# Interface mutations in a nanobody designed against archaeal translation initiation factor 1A

The surface that the nanobody covered on archaeal translation initiation factor 1A consisted mainly of β-strands and loops, with a few helical residues. It mixed aliphatic and aromatic side chains with acidic and basic ones.

The target sequence was: MPKKKYKSHEVIEIKDVRVPIEGEVLGVVERMVGNDKLVVNCTDGKTRLARIRGKFKKKVWIRNGDIVLVAPWDFQDDRADIVWRYNEGEVKWLKSRGYLSGLNV

The starting nanobody was: EVQLVESGGGLVQPGGSLRLSCVGSGRLSDDYINGWYRQAPGQEPEFLARILDSDNINYADSVKGRFTISRDLAKSTVYLQMDYLKPEDTAVYYCNARRYFSGEDAWGQGTQVTVSS

Numbering ran sequentially along each chain, without an antibody numbering scheme. All structures were predicted, and every binding outcome was computed from them rather than measured. In each round, a script mutated the best design so far, termed the template, and the variant was compared with it.

## Round 1: p.Tyr100Phe

Given p.Tyr100Phe, binding was expected to be greatly diminished. Tyr100, in the binder's third complementarity-determining region (CDR3), had rested against target Arg53, Phe56, Asp81 and Val83 and hydrogen-bonded to Asp81. Phenylalanine lacked only the hydroxyl, but the variant could not be placed reliably on the target, so the role of that bond remained uncertain. The starting design stayed as the template.

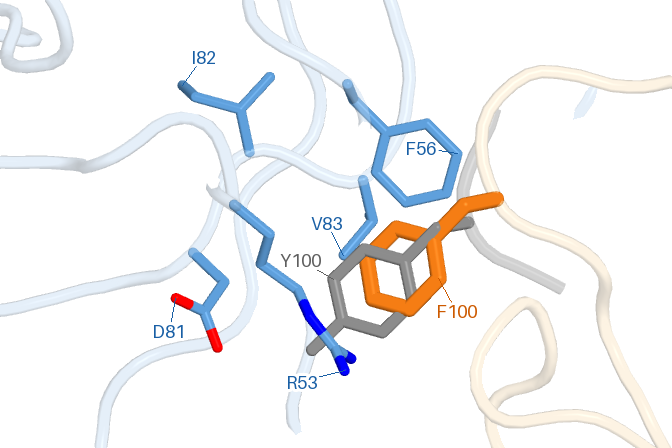
The p.Tyr100Phe site, with the old side chain in gray, the new one in orange, and target Arg53, Phe56, Asp81 and Val83 in blue. Throughout, dashed lines are the polar contacts of just the one model drawn; the text counts only contacts that most of the models share.

## Round 2: p.Arg98Glu

When p.Arg98Glu was introduced into the template, predicted binding held roughly steady. In CDR3, binder Arg98 had formed a salt bridge with target Glu24, hydrogen-bonded to the Val19 backbone, and lain against Ile21 and the like-charged Arg18. Glutamate replaced these contacts with a salt bridge to target Arg18, suggesting that one ion pair could substitute for another. Among other shifts, binder Tyr100 lost its hydrogen bond to target Asp81 at no evident net cost. The mutation was not kept.

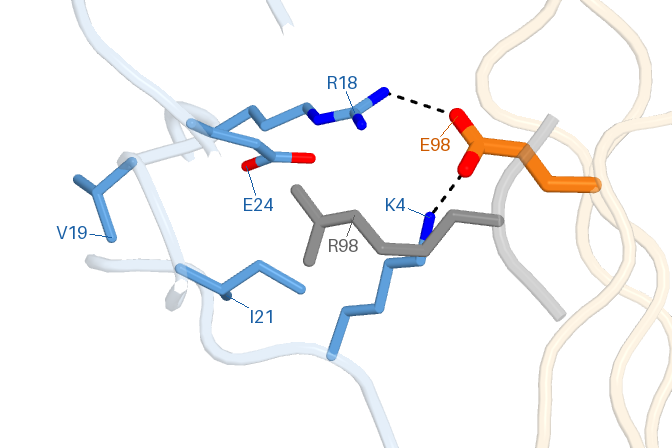
The p.Arg98Glu site with target Arg18, Val19, Ile21 and Glu24.

## Round 3: p.Tyr100Arg

Carrying p.Tyr100Arg, the binder was severely impaired in modelled binding relative to the template, which was retained. No dependable complex emerged. Exchanging an aromatic ring for a positive charge beside target Arg53 and Phe56 may have combined repulsion with poorer packing.

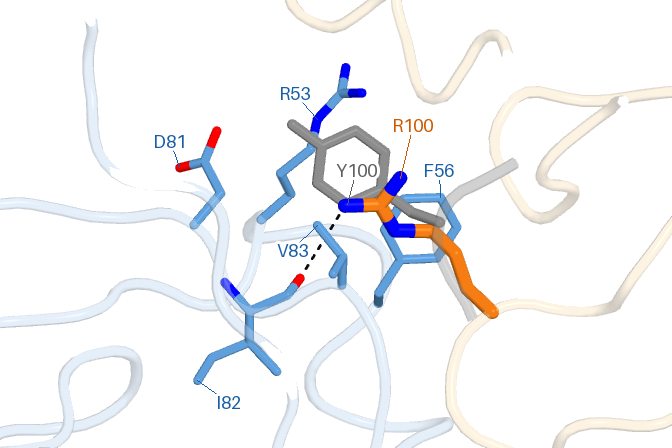
The p.Tyr100Arg site with target Arg53, Phe56, Asp81 and Val83.

## Round 4: p.Leu52Pro and p.Ile57Leu

The variant with p.Leu52Pro and p.Ile57Leu was annotated as sharply lowering predicted affinity and was discarded. In the binder's CDR2, Leu52 had made nonpolar contact with target Ala71, whereas Ile57 had only grazed target Asp74. The variant's binding mode was unresolved, and this round alone could not apportion the loss.

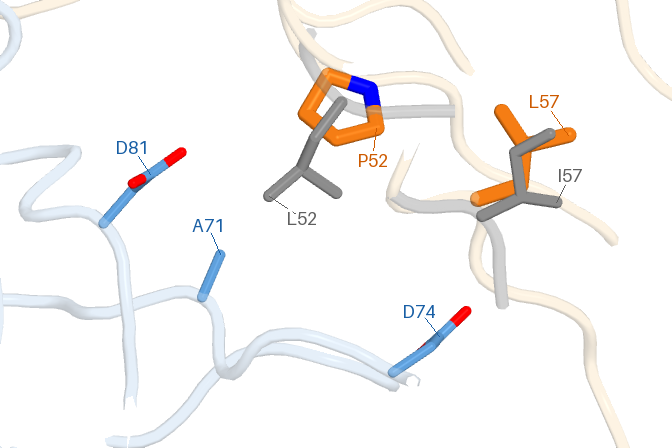
The p.Leu52Pro and p.Ile57Leu sites with target Ala71, Asp74 and Asp81.

## Round 5: p.Ile57Arg and p.Arg99Asp

For the mutant combining p.Ile57Arg and p.Arg99Asp, the computed classification was strongly affinity-reducing. Binder Ile57 had lain at the margin near target Asp74, and Arg99 in CDR3 had hydrogen-bonded to target Arg18 through its own backbone. These sparse contacts did not explain so large a loss, and the variant gave no trustworthy complex to inspect. Neither mutation was carried forward.

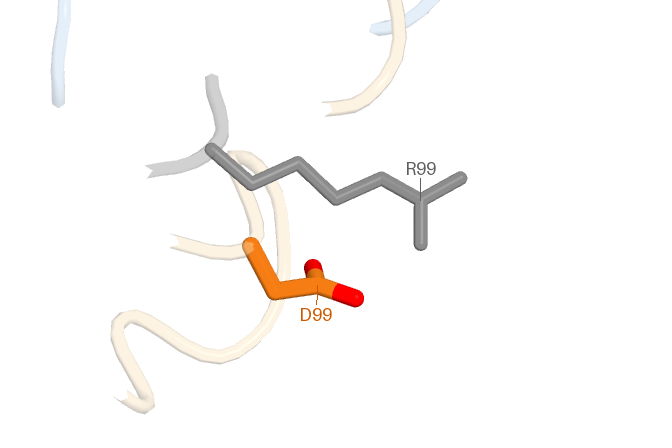
The p.Arg99Asp site, with no target residue near enough to be drawn.

## Round 6: p.Leu52Pro

With p.Leu52Pro alone, the expectation was of much weaker binding. The variant had no well-defined position on the target and was rejected. Proline may have withdrawn the leucine's contact with target Ala71 or distorted the CDR2 backbone. This mutation was sufficient to cause a loss like that in round 4, although the effect of p.Ile57Leu remained unknown.

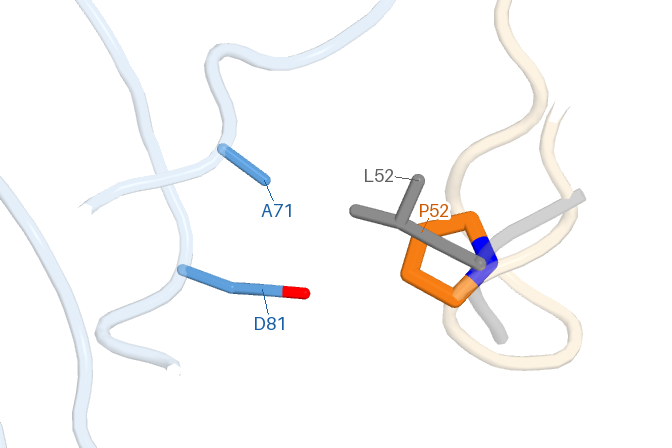
The p.Leu52Pro site with target Ala71 and Asp81.

## Round 7: p.Gly103Gln

When p.Gly103Gln was introduced, predicted binding improved. Gly103 in the binder's CDR3 had scarcely reached target Trp84. Glutamine lay against that ring and hydrogen-bonded to target Glu90 and the backbone of Asp16 and Arg18. Its length and terminal amide probably engaged a surface that glycine had left unused. Elsewhere, target Glu22 exchanged a hydrogen bond with binder Arg50 for one with the backbone of framework Phe47. This variant became the template.

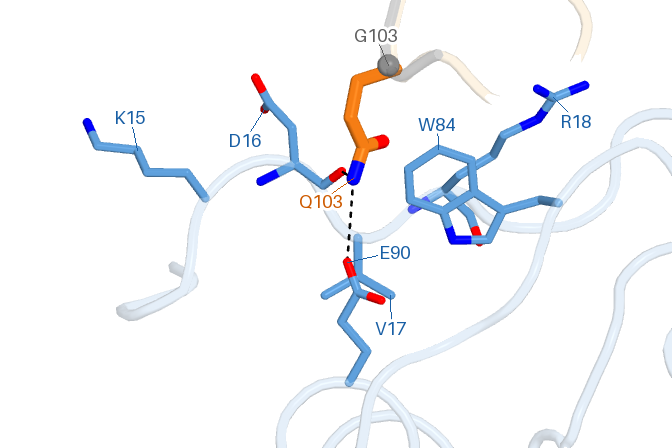
The p.Gly103Gln site with target Asp16, Arg18, Trp84 and Glu90.

## Round 8: p.Asp105Glu

Carrying p.Asp105Glu, the binder was essentially unchanged in computed binding. Asp105, in its CDR3, had made no persistent contact, and the longer glutamate merely brushed target Ile21, while binder Arg98 ceased to lie against target Arg18. Preserving the charge at a peripheral position apparently altered little, and the template was retained.

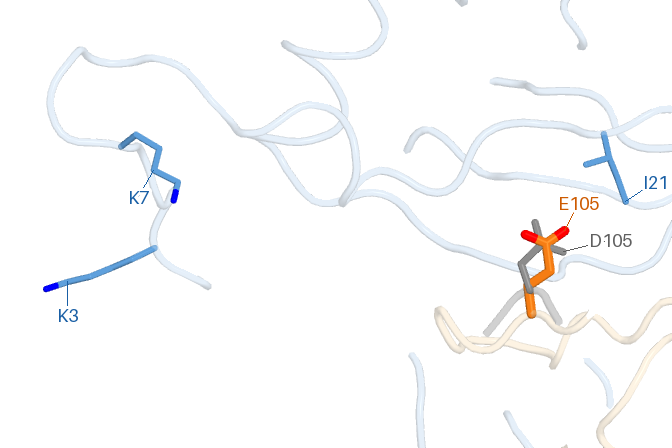
The p.Asp105Glu site with target Lys3, Lys7 and Ile21.

## Round 9: p.Arg98Ala

Variant p.Arg98Ala was annotated as affinity-lowering in the prediction and was not kept. Alanine gave up the arginine's salt bridge to target Glu24, its hydrogen bond to the Val19 backbone and its contact with Ile21, and made no lasting contact of its own. Removing the like charge near target Arg18 did not compensate. Together with round 2, this suggested that the position benefited from a side chain able to reach a charged partner.

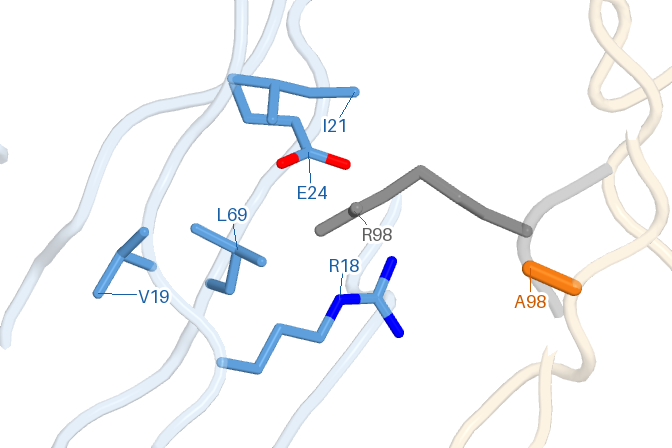
The p.Arg98Ala site with target Arg18, Val19, Ile21 and Glu24.

## Round 10: p.Phe101Ala

The p.Phe101Ala mutant was classified as greatly reducing predicted affinity. In CDR3, binder Phe101 had nestled among target Ile52, Phe56, Val60, Ile82, Val83 and Trp84, with a hydrogen bond between its backbone and that of Val83. A methyl group presumably left this hydrophobic pocket largely empty. The variant could not be positioned with any certainty and was dropped.

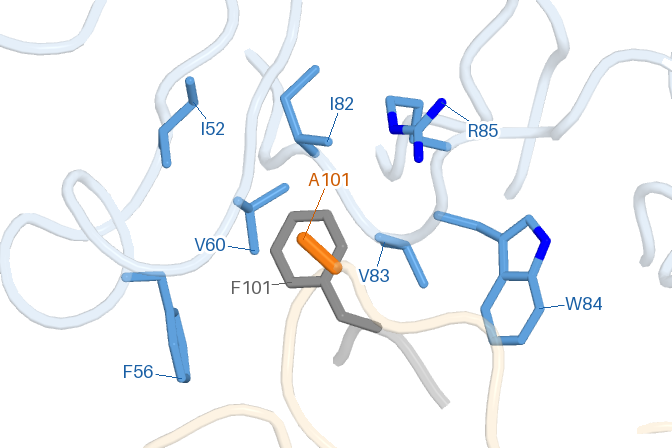
The p.Phe101Ala site with target Ile52, Phe56, Val60, Ile82, Val83 and Trp84.

## Round 11: p.Phe101His

Given p.Phe101His, binding was expected to fall steeply, and the template was retained. Histidine preserved a flat ring, but a smaller and more polar one, and no credible bound arrangement was found. The pocket around target Phe56 and Ile82 therefore seemed to require hydrophobic bulk as well as ring shape.

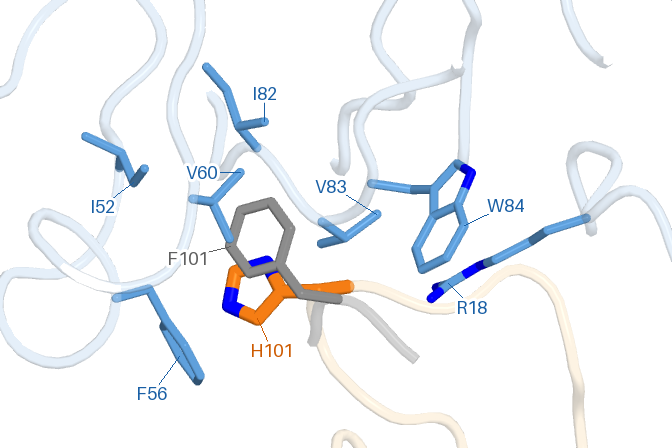
The p.Phe101His variant laid onto the template's pose, with target Ile52, Phe56, Val60, Ile82 and Trp84.

## Round 12: p.Tyr100Phe and p.Phe101Leu

When p.Tyr100Phe and p.Phe101Leu were introduced together, modelled binding declined sharply. Both original binder rings had touched target Phe56 and Val83, and the variant's placement was too uncertain to interpret. Because p.Tyr100Phe had been damaging alone, the result did not establish whether leucine could serve at position 101. The pair was discarded.

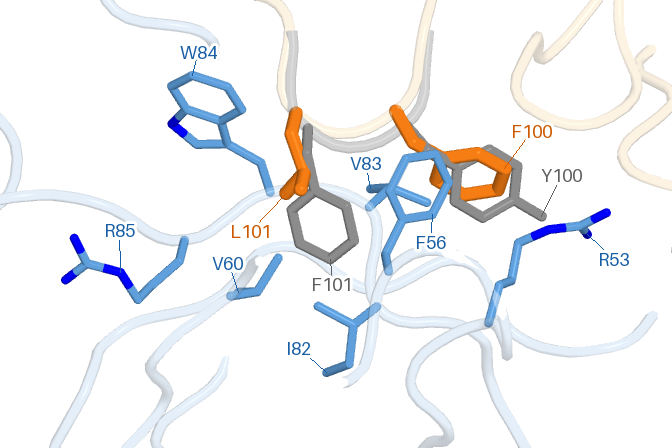
The p.Tyr100Phe and p.Phe101Leu sites with target Arg53, Phe56, Val60, Val83 and Trp84.

## Round 13: p.Tyr100Ser

Carrying p.Tyr100Ser, the binder was about level with the template in predicted binding. Serine kept only the contact with target Phe56. However, binder Leu52 now met target Arg53 and Asp81, and binder Asp55 formed a salt bridge with target Arg51, which may have compensated despite some lost framework contacts. Neither the tyrosine ring nor its hydrogen bond was thus indispensable. The mutation was not adopted.

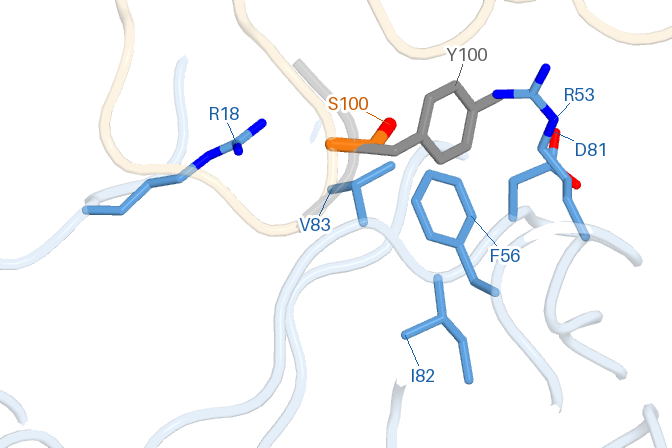
The p.Tyr100Ser site with target Arg53, Phe56, Asp81 and Val83.

## Round 14: p.Asp31Arg and p.Asp105Gly

The variant with p.Asp31Arg and p.Asp105Gly was annotated as lowering computed affinity. Binder Asp31, in CDR1, had formed a salt bridge with target Lys55; arginine instead lay against Lys55 and Phe56, close to the like charge of target Lys59. Binder position 105 made no sustained contact before or after. The nanobody shifted on the target, and its Tyr100 switched hydrogen-bonding partner from target Asp81 to Arg53. Charge reversal was a plausible cause, but it was not isolated. Neither mutation was kept.

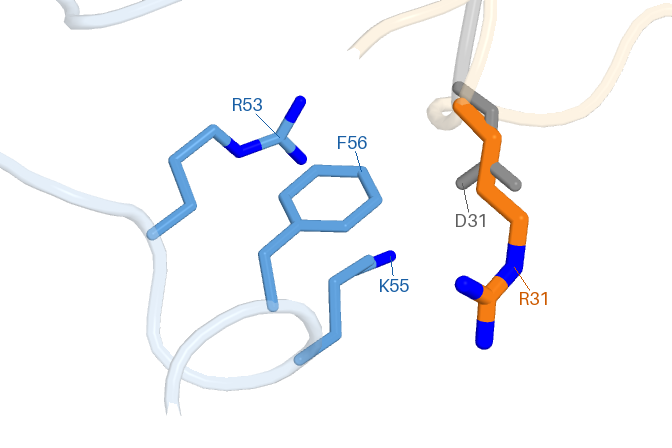
The p.Asp31Arg site with target Arg53, Lys55 and Phe56.

## Round 15: p.Asn56Ala and p.Ile57His

For the mutant bearing p.Asn56Ala and p.Ile57His, the predicted classification was affinity-enhancing. In the binder's CDR2, Ala56 rested on target Trp73 as asparagine had, while His57 only skimmed target Trp73 and Asp74. Binder Leu52 also reached Trp73, and target Arg53 gained a salt bridge with binder Asp31 and contact with binder Asp53. A small nonpolar residue may have let the loop settle against the tryptophan, but neither mutation could be credited separately. Both entered the template.

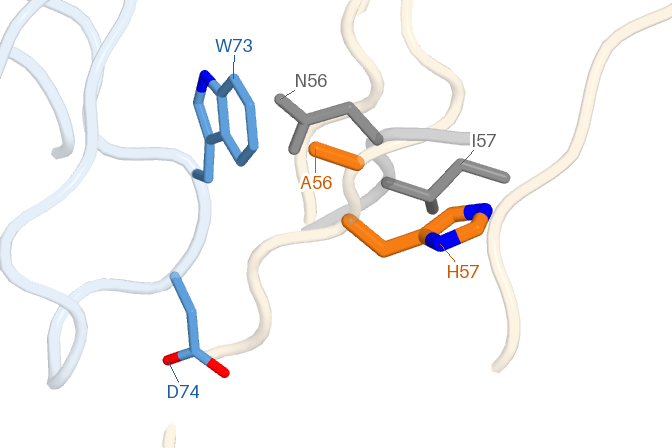
The p.Asn56Ala and p.Ile57His sites with target Trp73 and Asp74.

## Round 16: p.Asn58Leu

Given p.Asn58Leu, binding was expected to improve. Asn58 in the binder's CDR2 had contacted target Asp74 and Phe75, whereas leucine touched only Asp74. Binder Leu52 moved its contact from target Trp73 to Ala71, and some contact with target Glu22 and Gly23 was lost. These changes did not readily explain the gain, although leucine may have been less costly to shield from water than an amide. The mutation was carried forward.

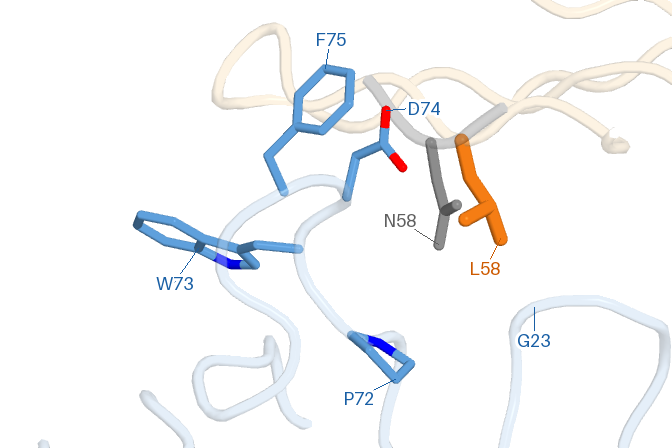
The p.Asn58Leu site with target Gly23, Pro72, Trp73, Asp74 and Phe75.

## Round 17: p.Tyr100Gln

When p.Tyr100Gln was placed in the template, predicted binding declined greatly, and the variant was rejected. A flexible amide replaced the ring that had lain against target Arg53, Phe56, Asp81 and Val83. Without a reliable complex, it was unclear why glutamine fared so differently from serine, but polarity alone appeared insufficient.

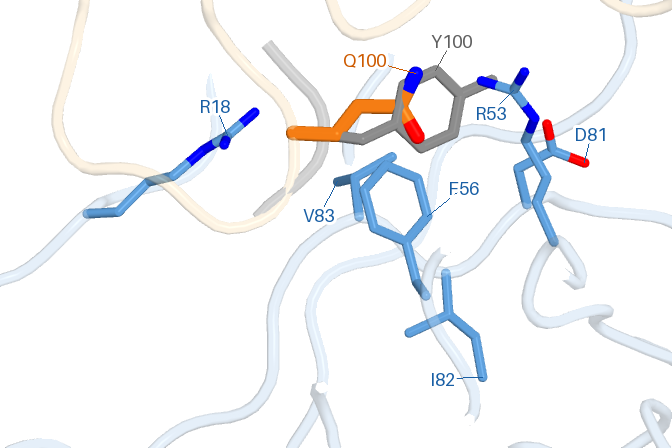
The p.Tyr100Gln site with target Arg53, Phe56, Asp81 and Val83.

## Round 18: p.Tyr100Phe

Carrying p.Tyr100Phe, the binder was heavily impaired in modelled binding relative to the updated template, which was retained. This time the complex was interpretable. Phenylalanine preserved the ring's contacts and added target Ile82 but lost the hydrogen bond to target Asp81, while binder Asp30 and Asp31 lost their salt bridges to target Arg53. A bulky ring without a hydroxyl may have suited this charged neighbourhood poorly, whereas the small serine had left room for rearrangement.

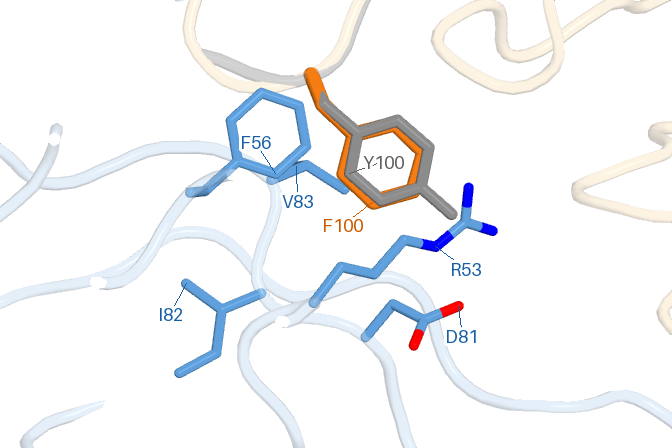
The p.Tyr100Phe site with target Arg53, Phe56, Asp81, Ile82 and Val83.

## Round 19: p.Leu58Met and p.Arg99Lys

The variant with p.Leu58Met and p.Arg99Lys was annotated as approximately preserving predicted affinity. Binder Met58 extended beyond target Asp74 to Gly23, Pro72 and Phe75, and binder Lys99 kept both the positive charge and the backbone hydrogen bond to target Arg18. Binder Leu52 regained target Trp73, while binder Gln103 lost contact with target Trp84. The broader contact brought no net benefit, and the pair was not adopted.

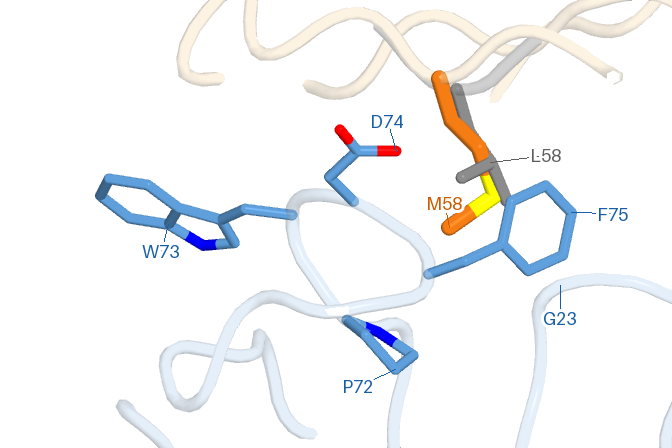
The p.Leu58Met site with target Gly23, Pro72, Asp74 and Phe75.

## The resulting design: p.Asn56Ala, p.Ile57His, p.Asn58Leu and p.Gly103Gln

The best design overall was the template established in round 16. Its predicted binding was far better than that of the starting nanobody, and its interface was modelled with confidence.

Its sequence was: EVQLVESGGGLVQPGGSLRLSCVGSGRLSDDYINGWYRQAPGQEPEFLARILDSDAHLYADSVKGRFTISRDLAKSTVYLQMDYLKPEDTAVYYCNARRYFSQEDAWGQGTQVTVSS

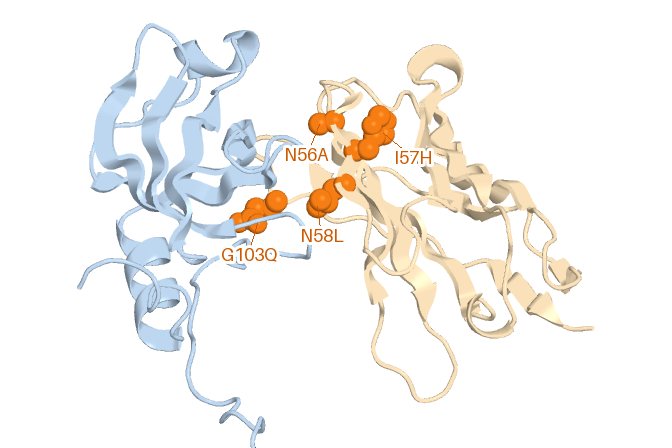
The whole final complex, with the target in pale blue, the binder in pale orange, and side chains differing from the start as orange spheres.

## What the predictions favored

The predictions favored an interface anchored by the binder's CDR3. Position 101 called for a large hydrophobic side chain, supplied by phenylalanine, in the pocket around target Phe56, Ile82 and Trp84. Position 100 accepted tyrosine or serine, and position 98 accepted either arginine paired with target Glu24 or glutamate paired with target Arg18. At position 103, glutamine outperformed glycine, reaching target Trp84 and the Asp16 backbone.

In CDR2, the predictions favored leucine at positions 52 and 58, with Ala56 and His57 as a pair, along the target stretch from Ala71 to Asp74. The binder's acidic Asp30, Asp31 and Asp53 complemented the basic patch of target Arg51, Arg53 and Lys55, although none was tested alone.

The binder mutations to avoid, on these predictions, were alanine or histidine at 101, phenylalanine, arginine or glutamine at 100, alanine at 98 and proline at 52. Also disfavored were p.Ile57Arg with p.Arg99Asp and p.Asp31Arg with p.Asp105Gly, each tested only as a pair and each including a charge reversal.